A phenylalanine on a loop is the most distinctive residue of this site on the ferrous iron transporter FeoA-like domain-containing protein of Phocaeicola sartorii. The binder is a nanobody, numbered sequentially rather than by an antibody scheme. All structures here are modeled, and every statement about binding is a prediction drawn from them, not a measurement.

Target sequence: MKETNVKRRLSGGASPVPLSSLSVGEEAEIVGISRQCTGPQRRRLLDFGIVPGKKIKAVLQSAFGDTIGYFILGTVVGLRKEQAGLVFIKRDHE

Starting nanobody: QVQLQESGGGLVQAGGSLRLSCAKSGRISGDYSMGWFRQAPGKEREFVAAISWDSGTTNYADSVKGRFTILRDKGMNTAYLQMNSLEPEDTAVYYCAAEYFDSVRQKVVTFWGQGTQVTVSS

Co-folded model of the target and the binder:
């Protein structure tokens, strides 16, 4: 009953990308926050629960398009695209 | 209650300039953005320009870049849209908007002005 499945992953679906690339309705897993994001800005993202391994979903976008609402840890947080661009994610195929 | 009072529209010749104003009354807790959309007859409302109130970061539709400038005066709670090199295709009703993310309601809230007509004659 030994299973040694070679887990082949097709490339292209799991590469880290900015959170700002996530379209409304899509979900992803947080990889991390850019090292260029420091100080109070970084702390605020961490306080929202933006940490590696957590799921995040884009759920709304402002009419101006400069703010995206993300569902994380049971609440929706609004991030400017510039802030979201400092967060890296990997997408699930499902 | 947040209200937006618009002014500055009108009729202008092609190549001319106009300046729209949008004065906000009422409070929005936290940061917000102000800006304009426009709607020409028979077309969908389209984004024109926006400015983040705290940072002053601007964003423009490609069709107006280099011709339009959005500005803010925090002391007057007023945004301005300077429109230069106007073309007949800029003819539309221009709607001022203010919007913010409401963390309690978990949604974007948008306030709209009454709209002002801009007509560019050839």
């Amino acid at each position: 009953m030994k299973e040694t499945n070679v887990k082949r992953r097709l490339s292209g679906g799991a590469s880290p990308v900015p959170l700002s690339s996530l379209s409304v309705g899509e979900e992803a897993e947080i990889v991390g926050i850019s090292r260029q994001c420091t100080g109070p800005q970084r702390r605020r993202l961490l306080d929202f629960g933006i940490v590696p391994g957590k799921k995040i979903k884009a759920v709304l976008q402002s009419a101006f398009g400069d703010t995206i609402g993300y569902f994380i840890l049971g609440t929706v947080v609004g991030l400017r695209k510039e802030q979201a661009g400092l967060v890296f994610i990997k997408r699930d195929h499902e | 209650q947040v209200q937006l009072q618009e002014s500055g529209g009108g009729l202008v010749q092609a190549g001319g300039s106009l300046r729209l104003s949008c004065a906000k009354s009422g409070r929005i807790s936290g940061d917000y953005s102000m800006g304009w959309f426009r709607q020409a007859p028979g077309k969908e409302r389209e984004f024109v320009a926006a400015i983040s109130w705290d940072s002053g970061t601007t964003n423009y539709a490609d069709s107006v870049k280099g011709r339009f400038t959005i500005l803010r005066d925090k002391g007057m709670n007023t945004a301005y849209l300077q429109m230069n090199s106007l073309e007949p295709e800029d003819t539309a009703v221009y709607y001022c908007a203010a919007e913010y993310f409401d963390s309690v309601r978990q949604k974007v809230v948008t306030f709209w002005g009454q709209g002002t007509q801009v007509t560019v004659s050839s």

At the start, the target's F64 lies among nanobody residues S33, F37, F47, A50, A97 and E99. Nearby, CDR1 and CDR2 meet the target's R80, while CDR3 rests along its strand from T75 to G78. Each mutant is compared with the parent sequence, meaning the best design so far.

## Mutant 1

What happens when CDR1 takes both G30S and Y32F?

Predicted affinity increases. Y32 only grazes the target's R80, whereas F32 hydrogen bonds to it through the backbone. Position 30 makes no lasting contact either way. The loop may sit better against R80, though neither swap can be credited alone. Both enter the parent sequence.

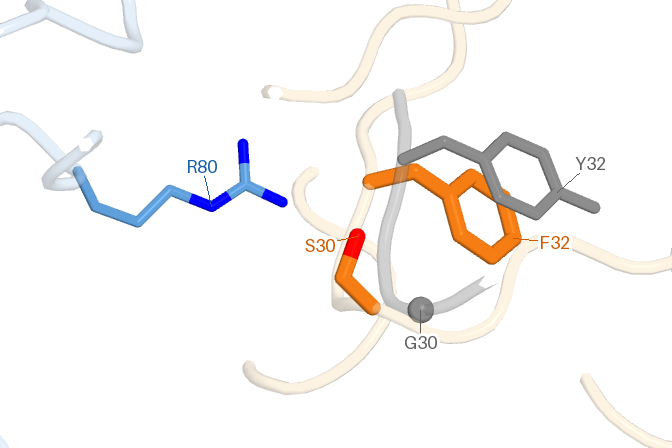
G30S and Y32F near target R80, with old side chains gray, new ones orange and target residues blue. Throughout, dashed lines are the polar contacts of just the one model drawn; the text goes by what most predictions agree on, which may be fewer bonds.

## Mutant 2

Does K107R, in CDR3, make a difference?

Predicted affinity is about the same. Both positively charged side chains merely brush the target's L60, so the interface changes little. K107 stays.

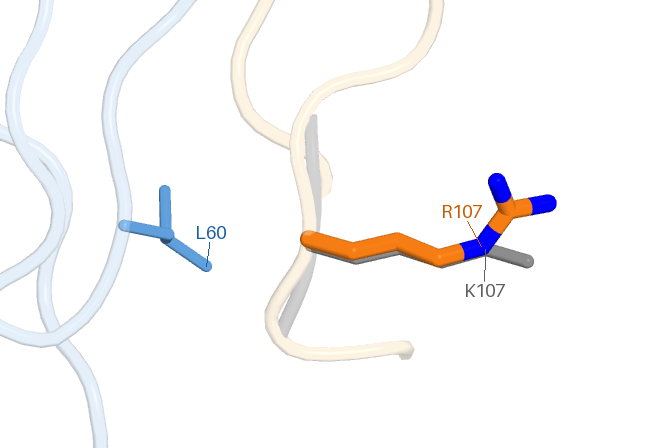
K107R beside target L60.

## Mutant 3

How does the nanobody fare with A50V and T57N in CDR2?

The pair brings a predicted gain. Position 50 rests against the target's F64 before and after, and position 57 stays at the fringe of the target's E82. Valine's two extra methyl groups may fill space beside the ring, but its effect is not separated from that of T57N. Both swaps are carried forward.

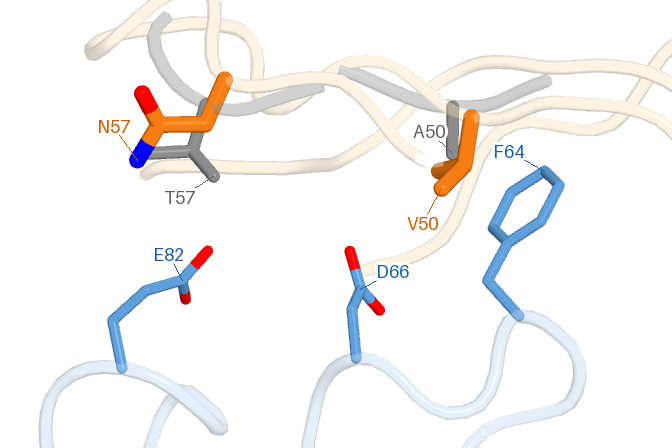
A50V and T57N with target F64, D66 and E82.

## Mutant 4

What follows from D31G in CDR1?

Predicted affinity decreases. D31 forms a salt bridge with the target's R80, which glycine hardly reaches. Losing that charge pair is the likely cost, and D31 is kept.

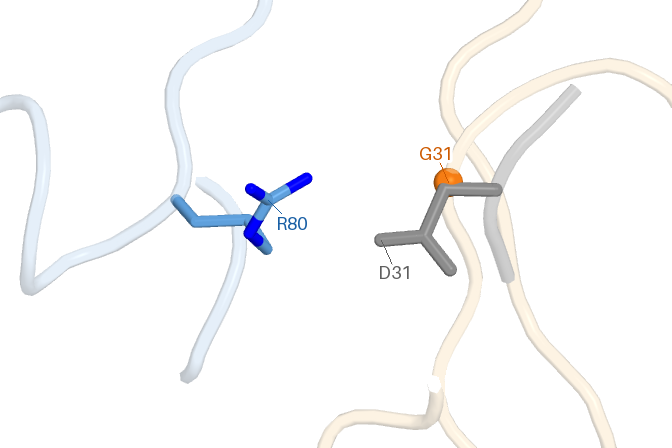
D31G beside target R80.

## Mutant 5

How does the CDR3 swap Q106W turn out?

It leaves predicted affinity essentially level. Q106 hydrogen bonds to the target's T75 and the backbone of V76. Tryptophan gives up those bonds but lies against both residues, and the nanobody's F101 picks up contact with the target's L60. Packing seems to offset the lost polar contacts. The parent sequence retains Q106.

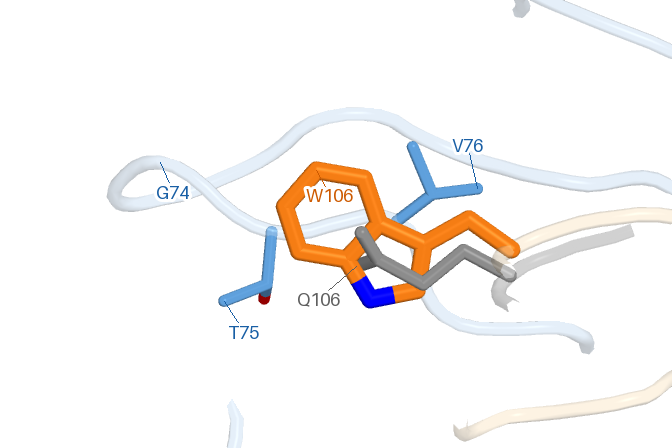
Q106W with target G74, T75 and V76.

## Mutant 6

What does V50L do in CDR2?

It causes a large predicted loss. Leucine still meets the target's F64 and now also presses on D66, while the nanobody's E99 loses its packing against target A63 and its closeness to D66. The longer side chain probably crowds the pocket and shifts the target loop. V50 stays.

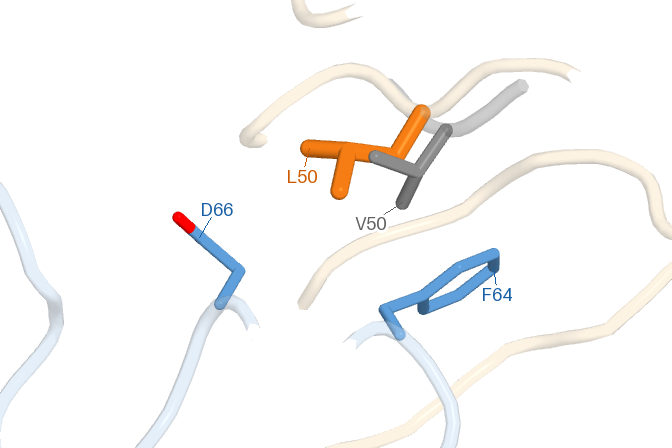
V50L with target F64 and D66.

## Mutant 7

What if CDR3 carries A97M together with E99S?

Predicted affinity falls steeply, and the model finds no reliable placement for the nanobody. In the parent sequence, A97 touches the target's F64, and E99 hydrogen bonds to target S62 and the backbone of A63 and F64. Methionine may overfill the pocket, or serine may be too short to hold the loop. Neither swap is kept.

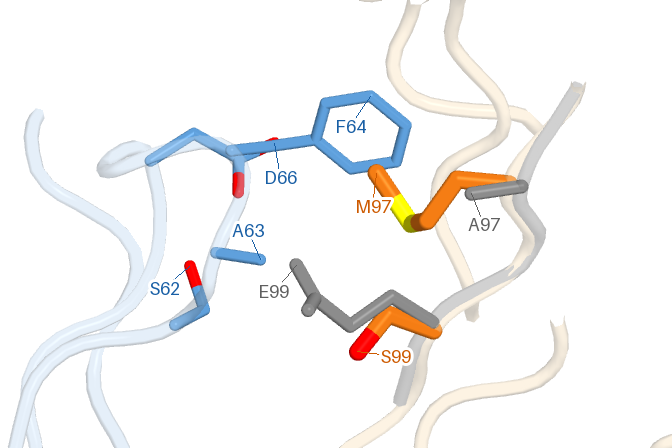
A97M and E99S laid onto the parent's pose, with target S62, A63, F64 and D66.

## Mutant 8

How do G35V in CDR1 and S52N in CDR2 perform together?

The predicted loss is large, and the binding pose becomes uncertain. In the parent sequence, G35 lightly touches the target's F64, and S52 skims its D66 and R80. Glycine may matter because it leaves room for the ring, although S52N could also be responsible. Both swaps are dropped.

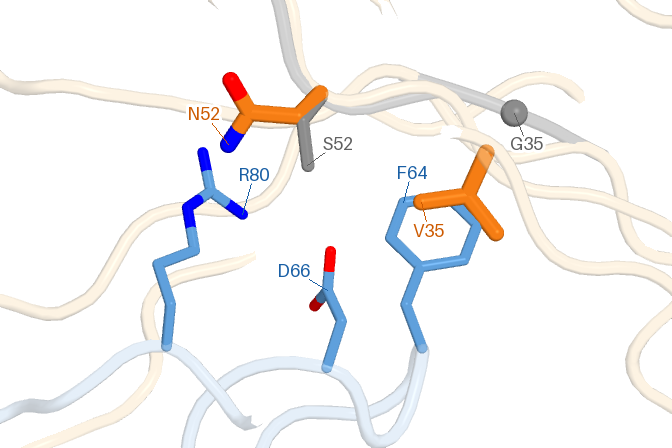
G35V and S52N laid onto the parent's pose, with target F64, D66 and R80.

## Mutant 9

What comes of pairing G35V with E99Y in CDR3?

Predicted affinity decreases sharply, with no dependable model of the complex. Both swaps add bulk beside the target's F64, and tyrosine is unlikely to reproduce glutamate's hydrogen bonds to the loop backbone. Either could explain the result. The parent sequence is unchanged.

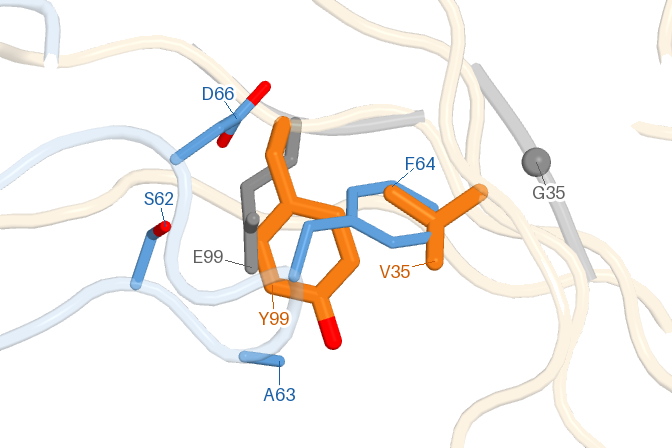
G35V and E99Y laid onto the parent's pose, with target S62, A63, F64 and D66.

## Mutant 10

What is the effect of V108F in CDR3?

It gives a predicted gain. Valine contacts the target's S62, while phenylalanine spreads across L60, Q61, S62, T67 and I68. Elsewhere, the nanobody's S52 gains a hydrogen bond to target R80, and its E99 loses one to S62. The broad ring probably helps by covering surface that valine leaves open. F108 joins the parent sequence.

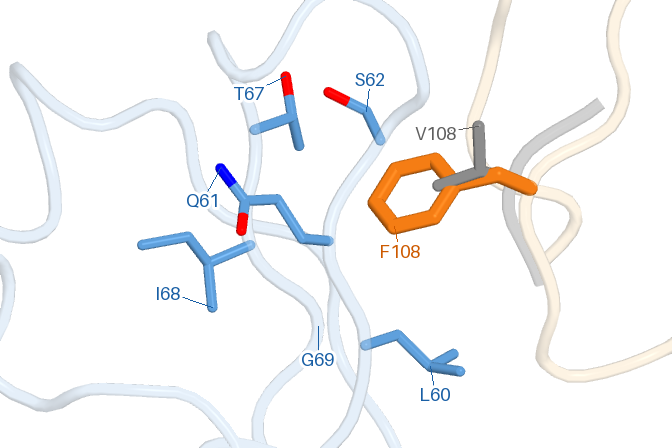
V108F with target L60, Q61, S62, T67, I68 and G69.

## Mutant 11

Where does S52R in CDR2, combined with F108V, lead?

It leads to a large predicted loss. R52 forms salt bridges with the target's D66 and E82 but sits close to the like-charged R80, and the nanobody's F32 loses its backbone bond to R80. V108 reaches only target L60 and S62, although E99 regains its bond to S62. Undoing the previous gain likely explains part of the drop, and disturbance around R80 may add to it. Neither swap is retained.

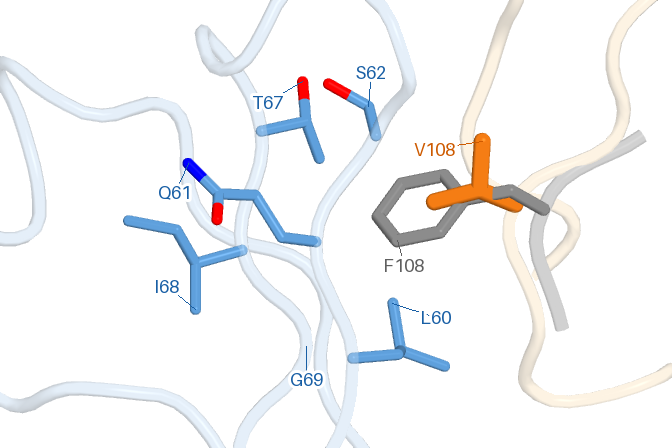
F108V with target L60, Q61, S62, T67, I68 and G69.

## Mutant 12

How does the design respond to E99D and F108L in CDR3?

Predicted affinity drops a long way. Aspartate keeps the backbone hydrogen bonds and adds one to the target's S62, but no longer packs against A63. Leucine covers the same target patch as phenylalanine except for I68. Packing also lapses between nanobody S33 and target F64, and between nanobody Q106 and target T75. Two smaller side chains may loosen the whole fit, with the share of each unknown. E99 and F108 stay.

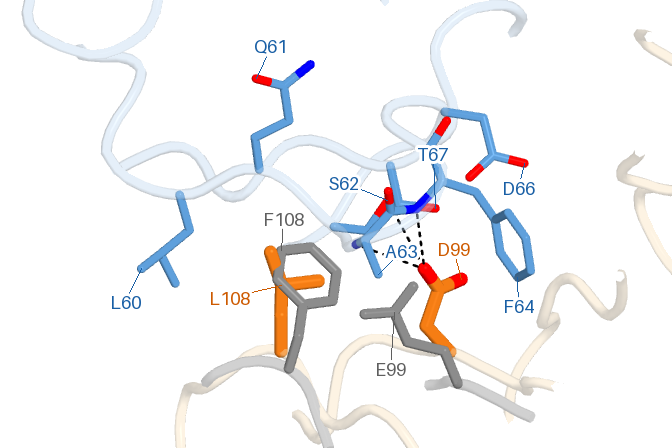
E99D and F108L with target L60, Q61, S62, A63, F64, D66 and T67.

## Mutant 13

What happens with G35E in CDR1 plus V50L in CDR2?

A large predicted loss follows, and no trustworthy pose emerges. V50L is already costly alone in mutant 6. Glutamate at 35 would add bulk and charge beside the target's nonpolar F64, but its own effect cannot be read from this pair. Both are discarded.

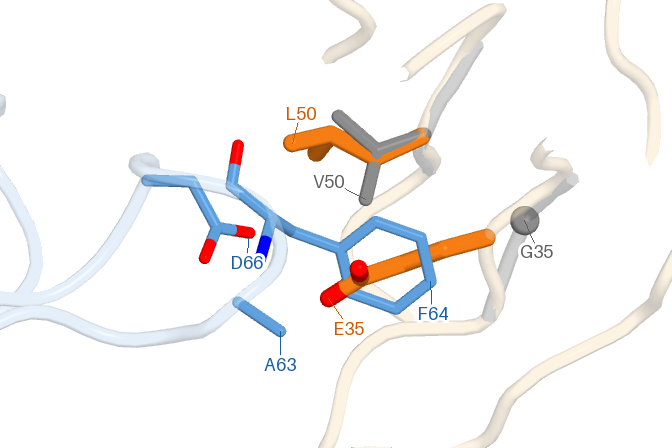
G35E and V50L laid onto the parent's pose, with target A63, F64 and D66.

## Mutant 14

What does F108G do by itself?

Predicted affinity decreases greatly. Glycine makes no persistent contact with the target patch that phenylalanine covers, from L60 to S62 and across T67 and I68. Lost packing is the simplest explanation, perhaps compounded by a more flexible CDR3. F108 is kept.

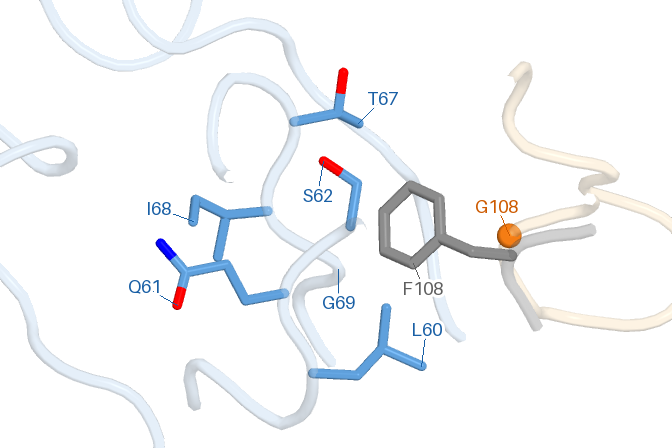
F108G with target L60, Q61, S62, T67, I68 and G69.

## Mutant 15

Does F32L in CDR1 change the prediction?

Predicted affinity holds roughly steady. Both residues bond to the target's R80 through their backbone, which suggests that an aromatic ring is unnecessary here. F32 remains in the parent sequence.

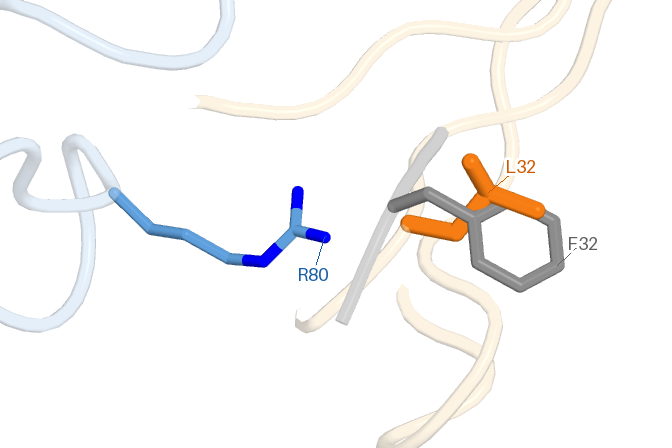
F32L beside target R80.

## Mutant 16

What results from G35V in CDR1 with F101L in CDR3?

The result is a large predicted loss, and the nanobody cannot be placed with confidence. In the parent sequence, F101 lies along the target's V76, V77 and G78, and leucine may cover that strand less well. Valine at 35 may also obstruct the target's F64. Every mutant that replaces G35 fares badly, but each carries a second swap, so the cause remains an inference. Neither swap is adopted.

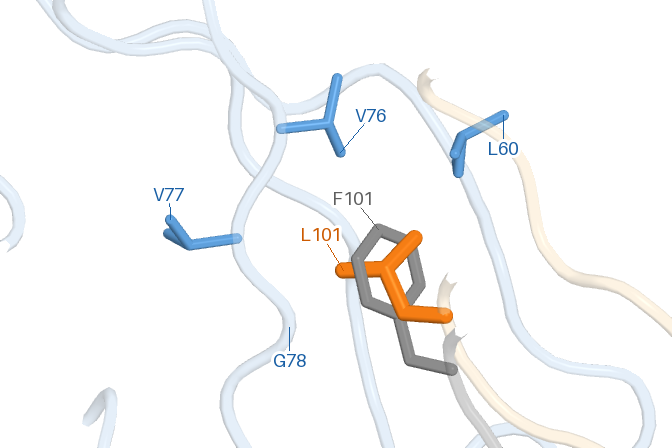
F101L with target L60, V76, V77 and G78.

## What this target wants

The best design overall is mutant 10, which carries G30S, Y32F, A50V, T57N and V108F. It shows a large predicted gain over the start, and its interface is modeled with confidence.

Final nanobody: QVQLQESGGGLVQAGGSLRLSCAKSGRISSDFSMGWFRQAPGKEREFVAVISWDSGNTNYADSVKGRFTILRDKGMNTAYLQMNSLEPEDTAVYYCAAEYFDSVRQKFVTFWGQGTQVTVSS

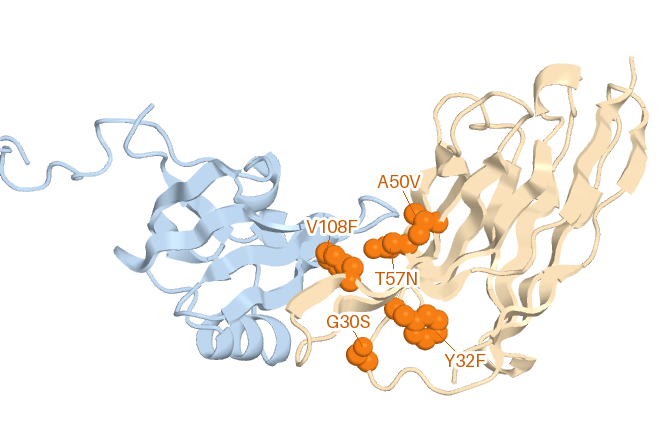
The final complex, with the target pale blue, the nanobody pale orange and side chains that differ from the start as orange spheres.

The predictions favor a snug pocket for the target's F64, lined by the nanobody's aromatic F37 and F47 and its small S33, G35, V50 and A97, with glutamate at 99 bonding to the target loop's backbone. Beside the pocket, they favor a broad ring at nanobody position 108, where phenylalanine does better than valine or glycine.

Around the target's R80, the favored arrangement is an acidic side chain at nanobody position 31, a backbone hydrogen bond from 32, and serines at 33 and 52. The nanobody's F101 and Q106 cover the target strand from T75 to G78. Leucine at 32, tryptophan at 106 and arginine at 107 are each tolerated without predicted gain.

The clearest things to avoid are leucine at 50 and glycine at 31 or 108. Paired swaps also argue, less directly, against adding bulk at 35, 52 or 97 and against replacing E99 or F101.